# Substitutions in a minibinder against SarZ

The target was the HTH-type transcriptional regulator SarZ from Bacillota.

Target sequence: MSYDNLKIDNQICFALYACSKEMIKQYQPLLAPLGITYTQYIVLLVLWERDNITVKELGEPLHLDSGTLTPLLKKLEVQGLVERIRSTGDERNVYIKLTKRGIALKEEARKIPEKMFCSTGMSLDEANSIHKQLKSLLEKLM

Starting binder sequence: SRTEEIMELIRELAREIRRAARELRERGNDEEAEEFLEEAEEWVASARRNADNPYQLEAINFFLMEVLDELREILRRN

Predicted starting complex, target first:
């Protein structure tokens, strides 16, 4: 492929931006029945894999600081999906633990990744290749 | 600068959320409106703590857009 350096159609940055926006937008109707937003969903994805972790540990796979996560976690707590537990003796550590409702929500969410995958029209091989390349790019940019 | 531009977008979103939350309060939903007003304040505080980090500010901006969308949906139904 020949690159003309200022054509918008040749800009990887814009392609990534547009795909991200469109995919997140398509999650919204799938997540609405569960009563959660996309950002709440990605937090829950981490907790469903590793429950009862610190806010710092939760932020690492999401590339988010604890200060960024605090308002989101407070909302999840109000919704009854998580508990925010401050460590005795060291108030710097806040642990995030799923409630029974938060754990149960995982089962309702089980269909969402497959539905999103089907909506893209990609083969499994295409999806895996894109995922690997995006992770590699992110590591290079960080 | 990029961070100043994102901060201004964040402030604009917060102003829109406050306006919509006040409309919700005028309709009689005081408790829910206060929750949105408090949330908007917390997001702005979070943005100030990340004022030099454009990645975190972009995330906060996106999160605020979700809050505004949620609030507008509530207003549409009420």
């Amino acid at each position: 492929m020949s690159y003309d350096n200022l054509k918008i159609d040749n800009q990887i940055c814009f392609a990534l931006y547009a795909c991200s926006k469109e995919m997140i937008k398509q999650y919204q109707p799938l997540l609405a029945p569960l009563g959660i937003t996309y950002t709440q969903y990605i937090v829950l994805l981490v907790l469903w894999e590793r429950d009862n972790i610190t806010v710092k540990e939760l932020g690492e796979p999401l590339h988010l600081d604890s200060g960024t996560l605090t308002p989101l976690l407070k909302k999840l707590e109000v919704q009854g999906l998580v508990e925010r537990i401050r460590s005795t003796g060291d108030e710097r550590n806040v642990y995030i633990k799923l409630t029974k409702r938060g754990i149960a929500l995982k089962e309702e969410a089980r269909k969402i990744p497959e539905k999103m995958f089907c909506s893209t029209g990609m083969s499994l091989d295409e999806a895996n290749s894109i995922h690997k390349q995006l992770k590699s790019l992110l590591e290079k940019l960080m | 600068s990029r961070t100043e531009e994102i901060m201004e977008l964040i402030r604009e979103l917060a102003r829109e959320i406050r306006r919509a939350a006040r409309e919700l309060r005028e309709r009689g939903n005081d408790e829910e409106a206060e929750e949105f007003l408090e949330e908007a304040e917390e997001w702005v505080a979070s943005a100030r703590r990340n004022a030099d980090n454009p990645y975190q500010l972009e995330a906060i901006n996106f999160f605020l857009m979700e809050v505004l969308d949620e609030l507008r949906e509530i207003l549409r139904r009420n």

All structures and outcomes described here were predicted by computation, and none was measured.

## A14G/W43L

In the starting binder, Ala14 on helix 1 had no lasting contact with the target, while Trp43 on helix 2 rested against target Pro71 and Leu72. The variant ranked about level with the starting design, which remained the parent. Leu43 retained Pro71 but lost Leu72, and Gly14 formed no stable contact, suggesting that the large indole ring was dispensable.

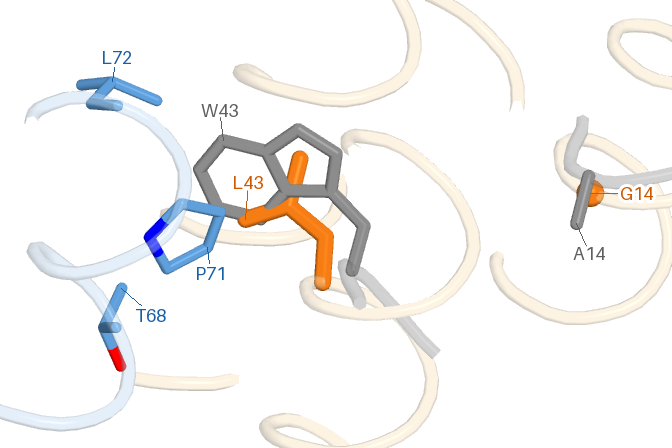
W43L and A14G with target Thr68, Pro71 and Leu72, with old side chains in gray, new ones in orange and target residues in blue. The close-ups each come from a single predicted structure, whose polar contacts are dashed; the text follows the consensus of the predictions, so the two can differ.

## W43L/F62L

The same replacement of Trp43 was paired with leucine in place of Phe62, a helix 3 residue that touched target Ile24 and Tyr38. Predicted affinity increased, and the variant became the parent. Leu43 met target Pro71, and binder Leu62 lay against target Tyr38 and Thr39. Hydrogen bonds also shifted, with binder Asn50 gaining one to target Asp65 and binder Tyr55 one to the backbone of target Leu62. The smaller side chains may together have let the helices settle differently.

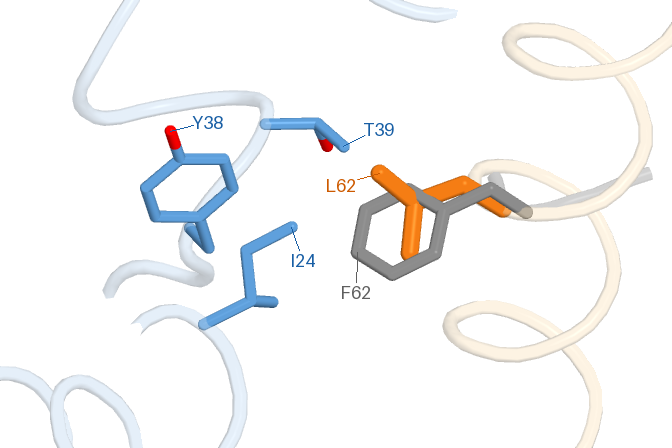
F62L with target Ile24, Tyr38 and Thr39.

## E70R

Glu70 on binder helix 3, which formed a salt bridge with target Lys75, became arginine. The calculation strongly disfavored the substitution, and the parent was kept. The binder could not be placed reliably, so its new contacts were unknown. The likely cause was the exchange of an attractive ion pair for two positive charges.

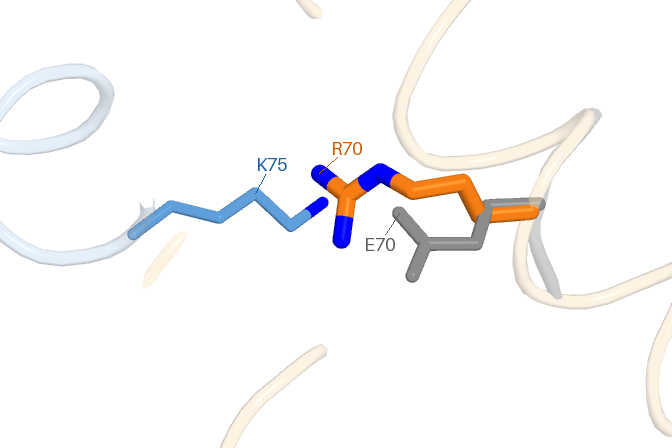
E70R, superimposed on the parent's pose, with target Lys75.

## R49G/I60Q

Binder Arg49 on helix 2 only grazed target Gly67, whereas Ile60 on helix 3 leaned on target Thr68. The double substitution ranked worse and was dropped. Gln60 kept the contact with Thr68 and added a hydrogen bond, but binder Ser46 lost its own bond to that threonine, and Gly49 had no lasting partner. Glycine may have destabilized the helix, or the polar amide may have suited the site less well than isoleucine.

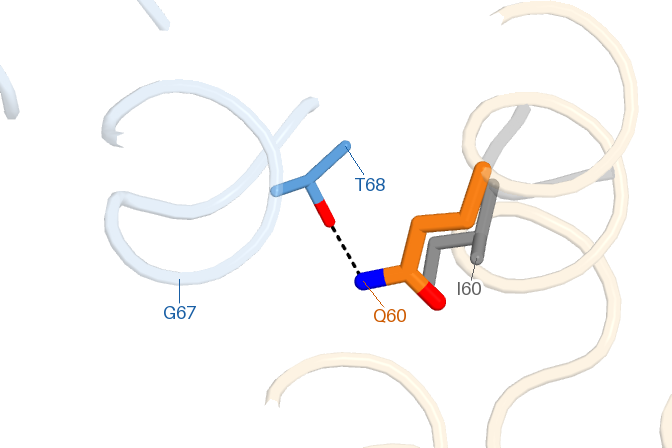
I60Q with target Gly67 and Thr68.

## L43I

Binder Leu43, in contact with target Pro71, was exchanged for its isomer isoleucine. Predicted affinity was essentially unchanged, and the parent stood. Ile43 touched the same proline, while binder Ser46 switched partners and Asn50 lost its bond to target Asp65. The proline ring apparently accepted either aliphatic shape.

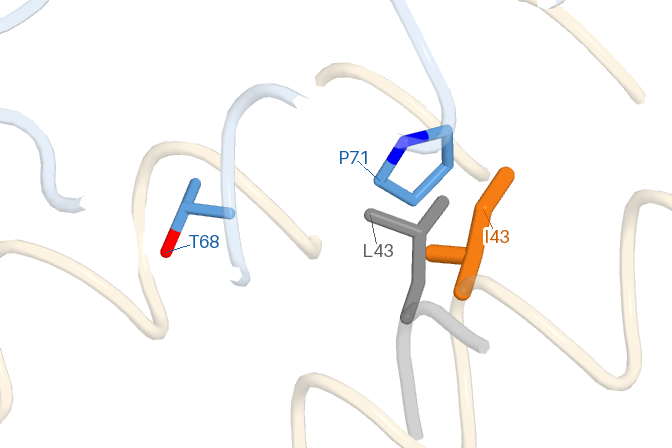
L43I with target Thr68 and Pro71.

## E39D/L43R/S46L

Three residues of binder helix 2 changed: Glu39 had paired with target Lys75, Leu43 had touched target Pro71, and Ser46 had hydrogen-bonded to target Thr68. The combination was computed to be highly unfavorable and was discarded. No dependable binding geometry emerged. A shorter acid, a charge at a nonpolar contact and the loss of a hydroxyl could each have contributed.

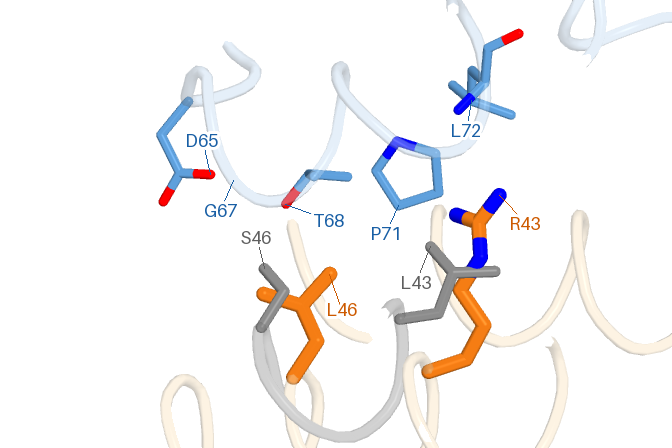
S46L and L43R with target Asp65, Gly67, Thr68, Pro71 and Leu72.

## E35L/F63M

Glu35 on binder helix 2 had no persistent target contact, while Phe63 on helix 3 sat against target Thr39, Thr68 and Leu72. These substitutions were predicted to strengthen binding greatly, and both were carried forward. Met63 touched Thr39 and Thr68, and Leu35 still lacked a steady partner. Flexible methionine may have fitted better than a rigid ring, but the contacts did not explain so large a gain, and neither substitution was tested alone.

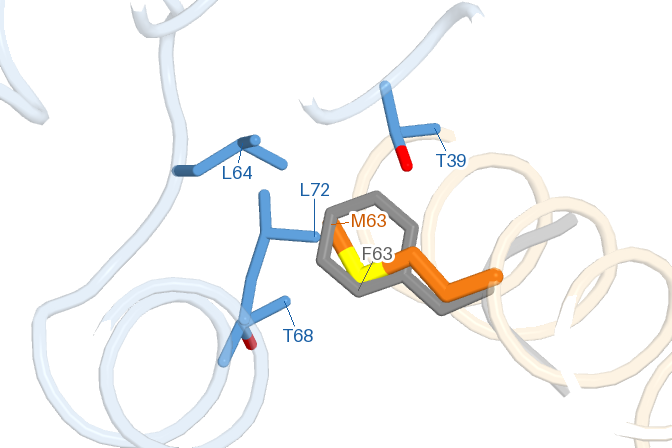
F63M with target Thr39, Leu64, Thr68 and Leu72.

## M63Q

Binder Met63, lying against target Thr39 and Thr68, was replaced by glutamine, which is similar in length but polar. Predicted affinity decreased sharply, so methionine stayed. Gln63 contacted target Thr39 and Leu72 and hydrogen-bonded to the Thr68 backbone. That bond probably failed to repay the cost of removing water from an amide at a site that had accommodated phenylalanine and methionine.

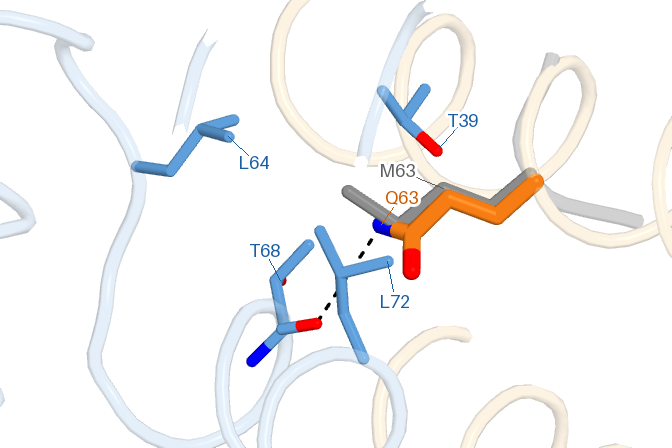
M63Q with target Thr39, Leu64, Thr68 and Leu72.

## E42D/N50R/A59V

On binder helix 2, Glu42 touched target Pro71 and paired with target Lys74, and Asn50 hydrogen-bonded to target Asp65. Ala59 on helix 3 just brushed target Leu64. The calculation showed no clear preference, and the parent was retained. Asp42 preserved both interactions, Val59 pressed on Leu64, and Arg50 made a salt bridge to Asp65 and a hydrogen bond to target Thr68. Binder Ser46 and Met63 both lost contact with Thr68, perhaps offsetting these additions.

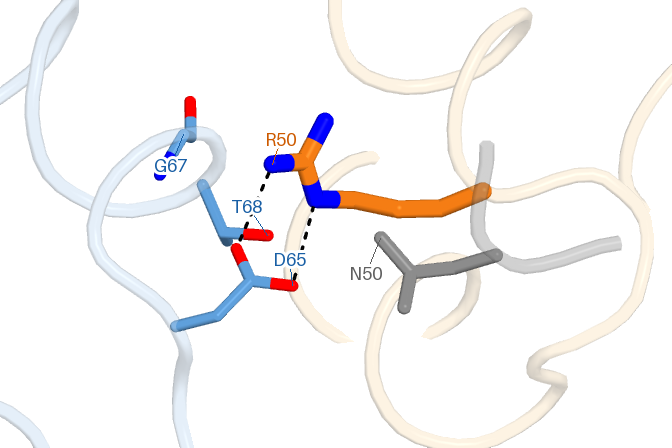
N50R with target Asp65, Gly67 and Thr68.

## E39Y/E42D/N50R

E42D and N50R recurred, now with tyrosine replacing binder Glu39, a salt-bridge partner of target Lys75. This variant ranked better and became the parent. Tyr39 spread across target Pro71, Leu72 and Lys75. Arg50 paired with target Asp65 and lay along Gly67, while Asp42 kept Pro71 but lacked the bridge to target Lys74. Comparison with the preceding variant pointed to the broader packing of tyrosine, although the two also differed at binder position 59.

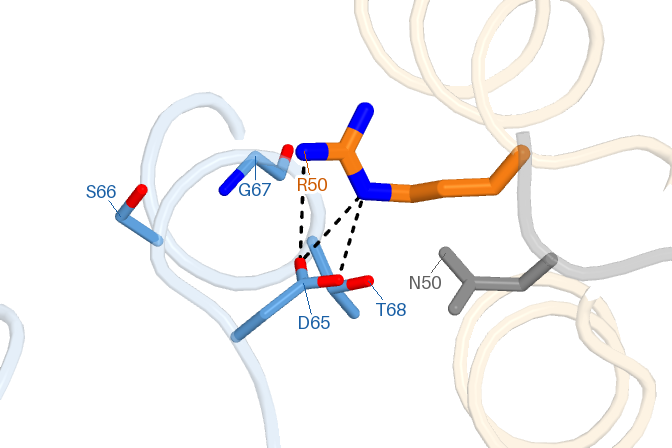
N50R with target Asp65, Ser66, Gly67 and Thr68.

## L43V/R50K/Q56H

Binder Leu43 touched target Pro71, and Arg50 engaged target Asp65 and Gly67. Gln56 on helix 3 lay against a target loop, hydrogen-bonding to the backbone of His63 and Asp65 and to nearby Thr68. The three substitutions were predicted to weaken binding severely and were not kept. Val43 still met Pro71 and Lys50 retained the salt bridge, but His56 reached only Thr68. Loss of the backbone bonds was a plausible cause, alongside reduced packing elsewhere.

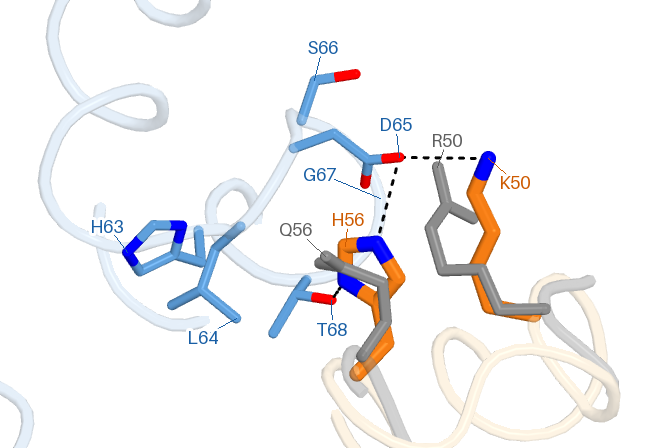
Q56H and R50K with target His63, Leu64, Asp65, Ser66, Gly67 and Thr68.

## F36Y/Y55M/L62F

Phe36 on binder helix 2 skimmed target Lys75. On helix 3, Tyr55 covered target His63 and Leu64, and binder Leu62 met target Ile24 and Thr39. The set was computed to be roughly neutral, leaving the parent in place. Tyr36 settled on Lys75 and Phe62 on target Ile24 and Tyr38, whereas Met55 made only glancing contact with target His63 and Met142. Gains and losses in packing may have cancelled.

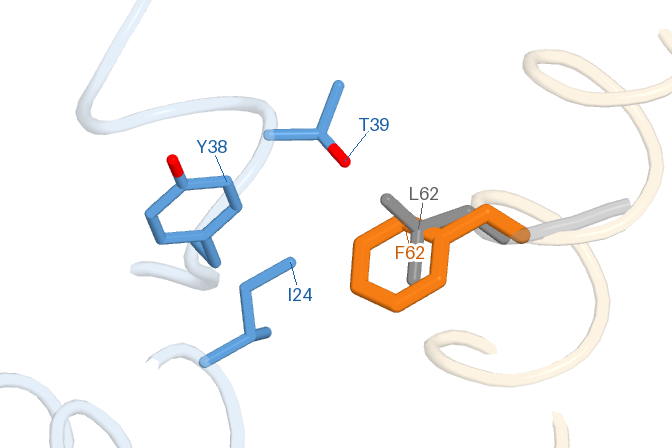
L62F with target Ile24, Tyr38 and Thr39.

## V67A

Val67 on binder helix 3, which had no stable target contact, was shortened to alanine. The calculation favored the substitution, and it entered the parent. Ala67 likewise had no target partner, but binder Leu35 now reached target Val78, Phe36 met target Lys75, and Tyr55 bonded to the backbone of target Leu62. The effect was presumably indirect, perhaps through altered packing between the binder's helices.

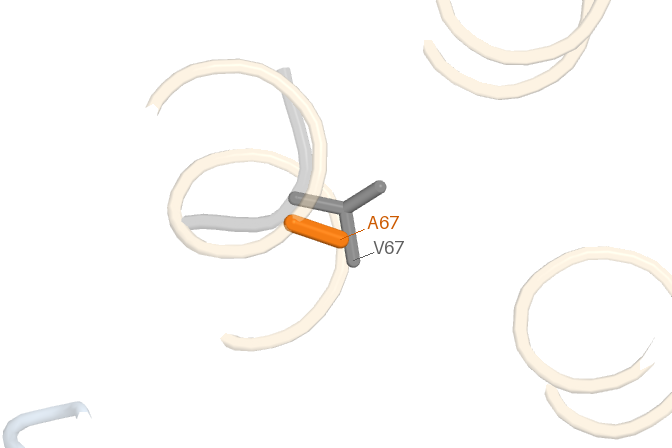
V67A, with no target residue near enough to be drawn.

## L35D/Q56R

Aspartate replaced binder Leu35, which touched target Val78, and arginine replaced Gln56, which held the backbone of target His63 and Asp65. The variant ranked far worse and was set aside. Asp35 scarcely reached Val78. Arg56 formed a salt bridge with Asp65 and kept a bond to target Thr68, but lost the backbone bonds. As with histidine, this suggested a specific fit for glutamine, though neither replacement was made in isolation.

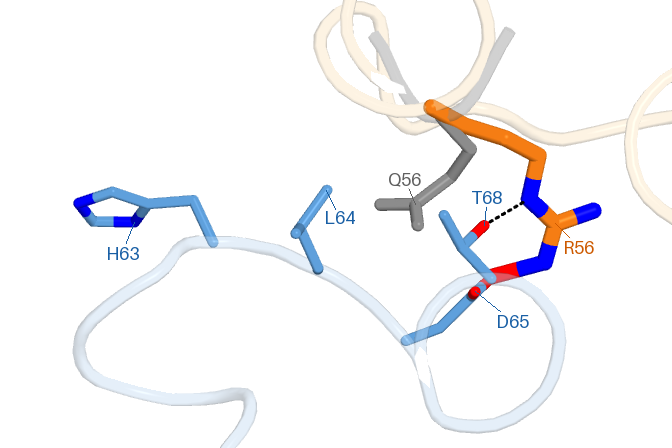
Q56R with target His63, Leu64, Asp65 and Thr68.

## Y39R

Binder Tyr39, spanning target Pro71, Leu72 and Lys75, became arginine. A large decrease in predicted affinity followed, and tyrosine was retained. Arg39 touched only Lys75, bringing two positive charges close together. Repulsion probably compounded the loss of aromatic packing.

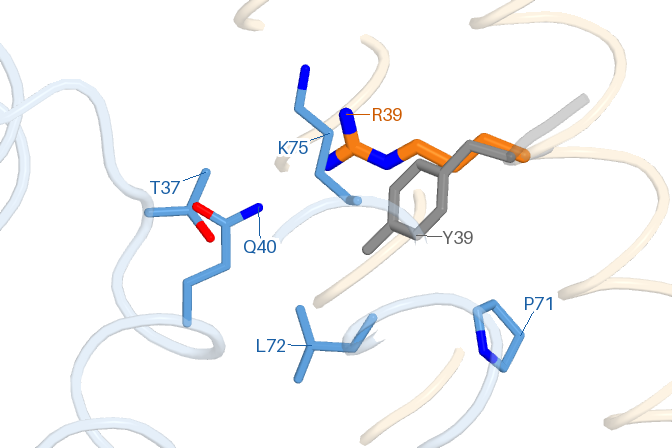
Y39R with target Thr37, Gln40, Pro71, Leu72 and Lys75.

## E66A

Glu66 on binder helix 3 hydrogen-bonded to target Thr37 and Thr39 and to the backbone of Tyr38 and Thr39. Its truncation to alanine was computed to be very unfavorable, and the parent was unchanged. Ala66 merely touched Thr37. The carboxylate had probably capped the start of a target helix, where exposed backbone NH groups and threonine hydroxyls offer donors that a methyl group cannot satisfy.

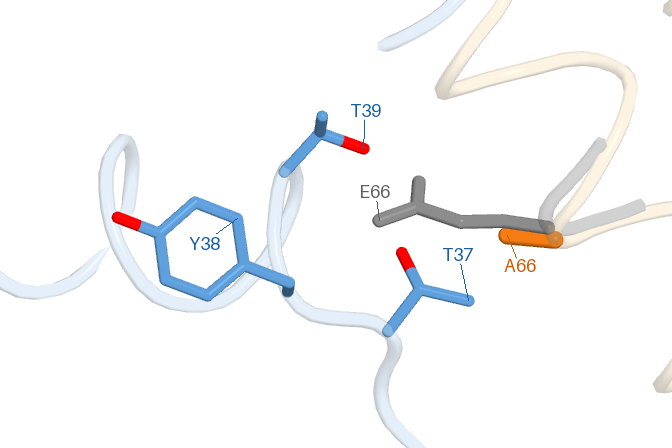
E66A with target Thr37, Tyr38 and Thr39.

## L35E/Y39E

Binder Leu35, against target Val78, and Tyr39, against target Pro71, Leu72 and Lys75, both reverted to glutamate. The pair was disfavored by the calculation and was not adopted. Glu39 restored the salt bridge with Lys75 but lost Pro71 and Leu72, and Glu35 only grazed Val78. The ion pair apparently did not make up for the lost nonpolar contact.

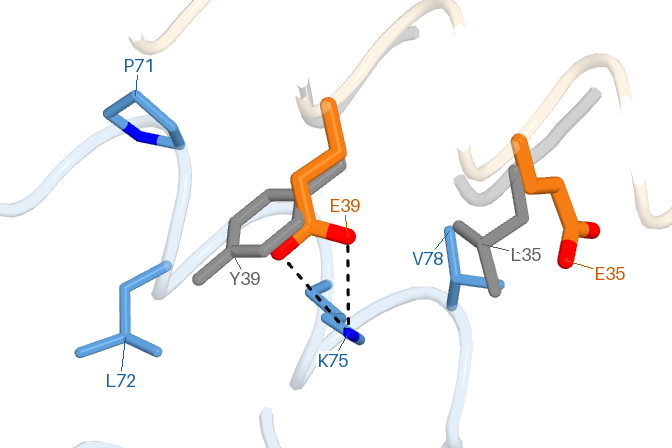
Y39E and L35E with target Pro71, Leu72, Lys75 and Val78.

## The resulting design

The best design overall arose from the V67A variant and ranked far better than the starting binder. It carried E35L/E39Y/E42D/W43L/N50R/F62L/F63M/V67A, and its interface was predicted with confidence.

Final binder sequence: SRTEEIMELIRELAREIRRAARELRERGNDEEAELFLEYAEDLVASARRRADNPYQLEAINLMLMEALDELREILRRN

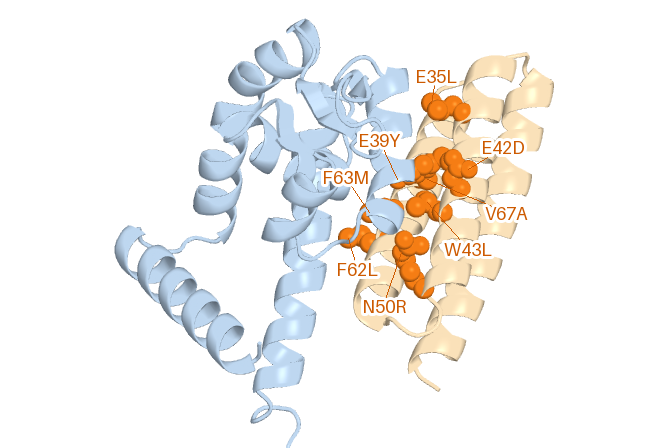
The final complex, with the target in pale blue, the binder in pale orange and side chains that differ from the start as orange spheres.

## What the predictions favored in a SarZ binder

Binder helices 2 and 3 carried the interface. On helix 3, single substitutions gave the clearest evidence: the predictions favored Glu66 as an acceptor for target Thr37 to Thr39, acidic Glu70 opposite target Lys75, and nonpolar Met63 against target Thr39 and Leu72. Combined substitutions also supported Gln56, whose amide engaged the backbone of target His63 and Asp65.

On helix 2, the favored designs placed aromatic Tyr39 across target Pro71, Leu72 and Lys75, an aliphatic residue at position 43 on Pro71, and Leu35 near target Val78. Arg50 and Asp42 complemented target Asp65 and Lys74 in the final model, although their separate value was not established. Away from the contact surface, alanine was preferred to valine at binder position 67.

The predictions argued against positive charge near target Lys75, a polar amide at binder position 63, and removal of the side chains at binder positions 56 and 66 that bonded to the target backbone. An added hydrogen bond or salt bridge did not reliably raise predicted affinity when it displaced nonpolar packing or existing backbone bonds.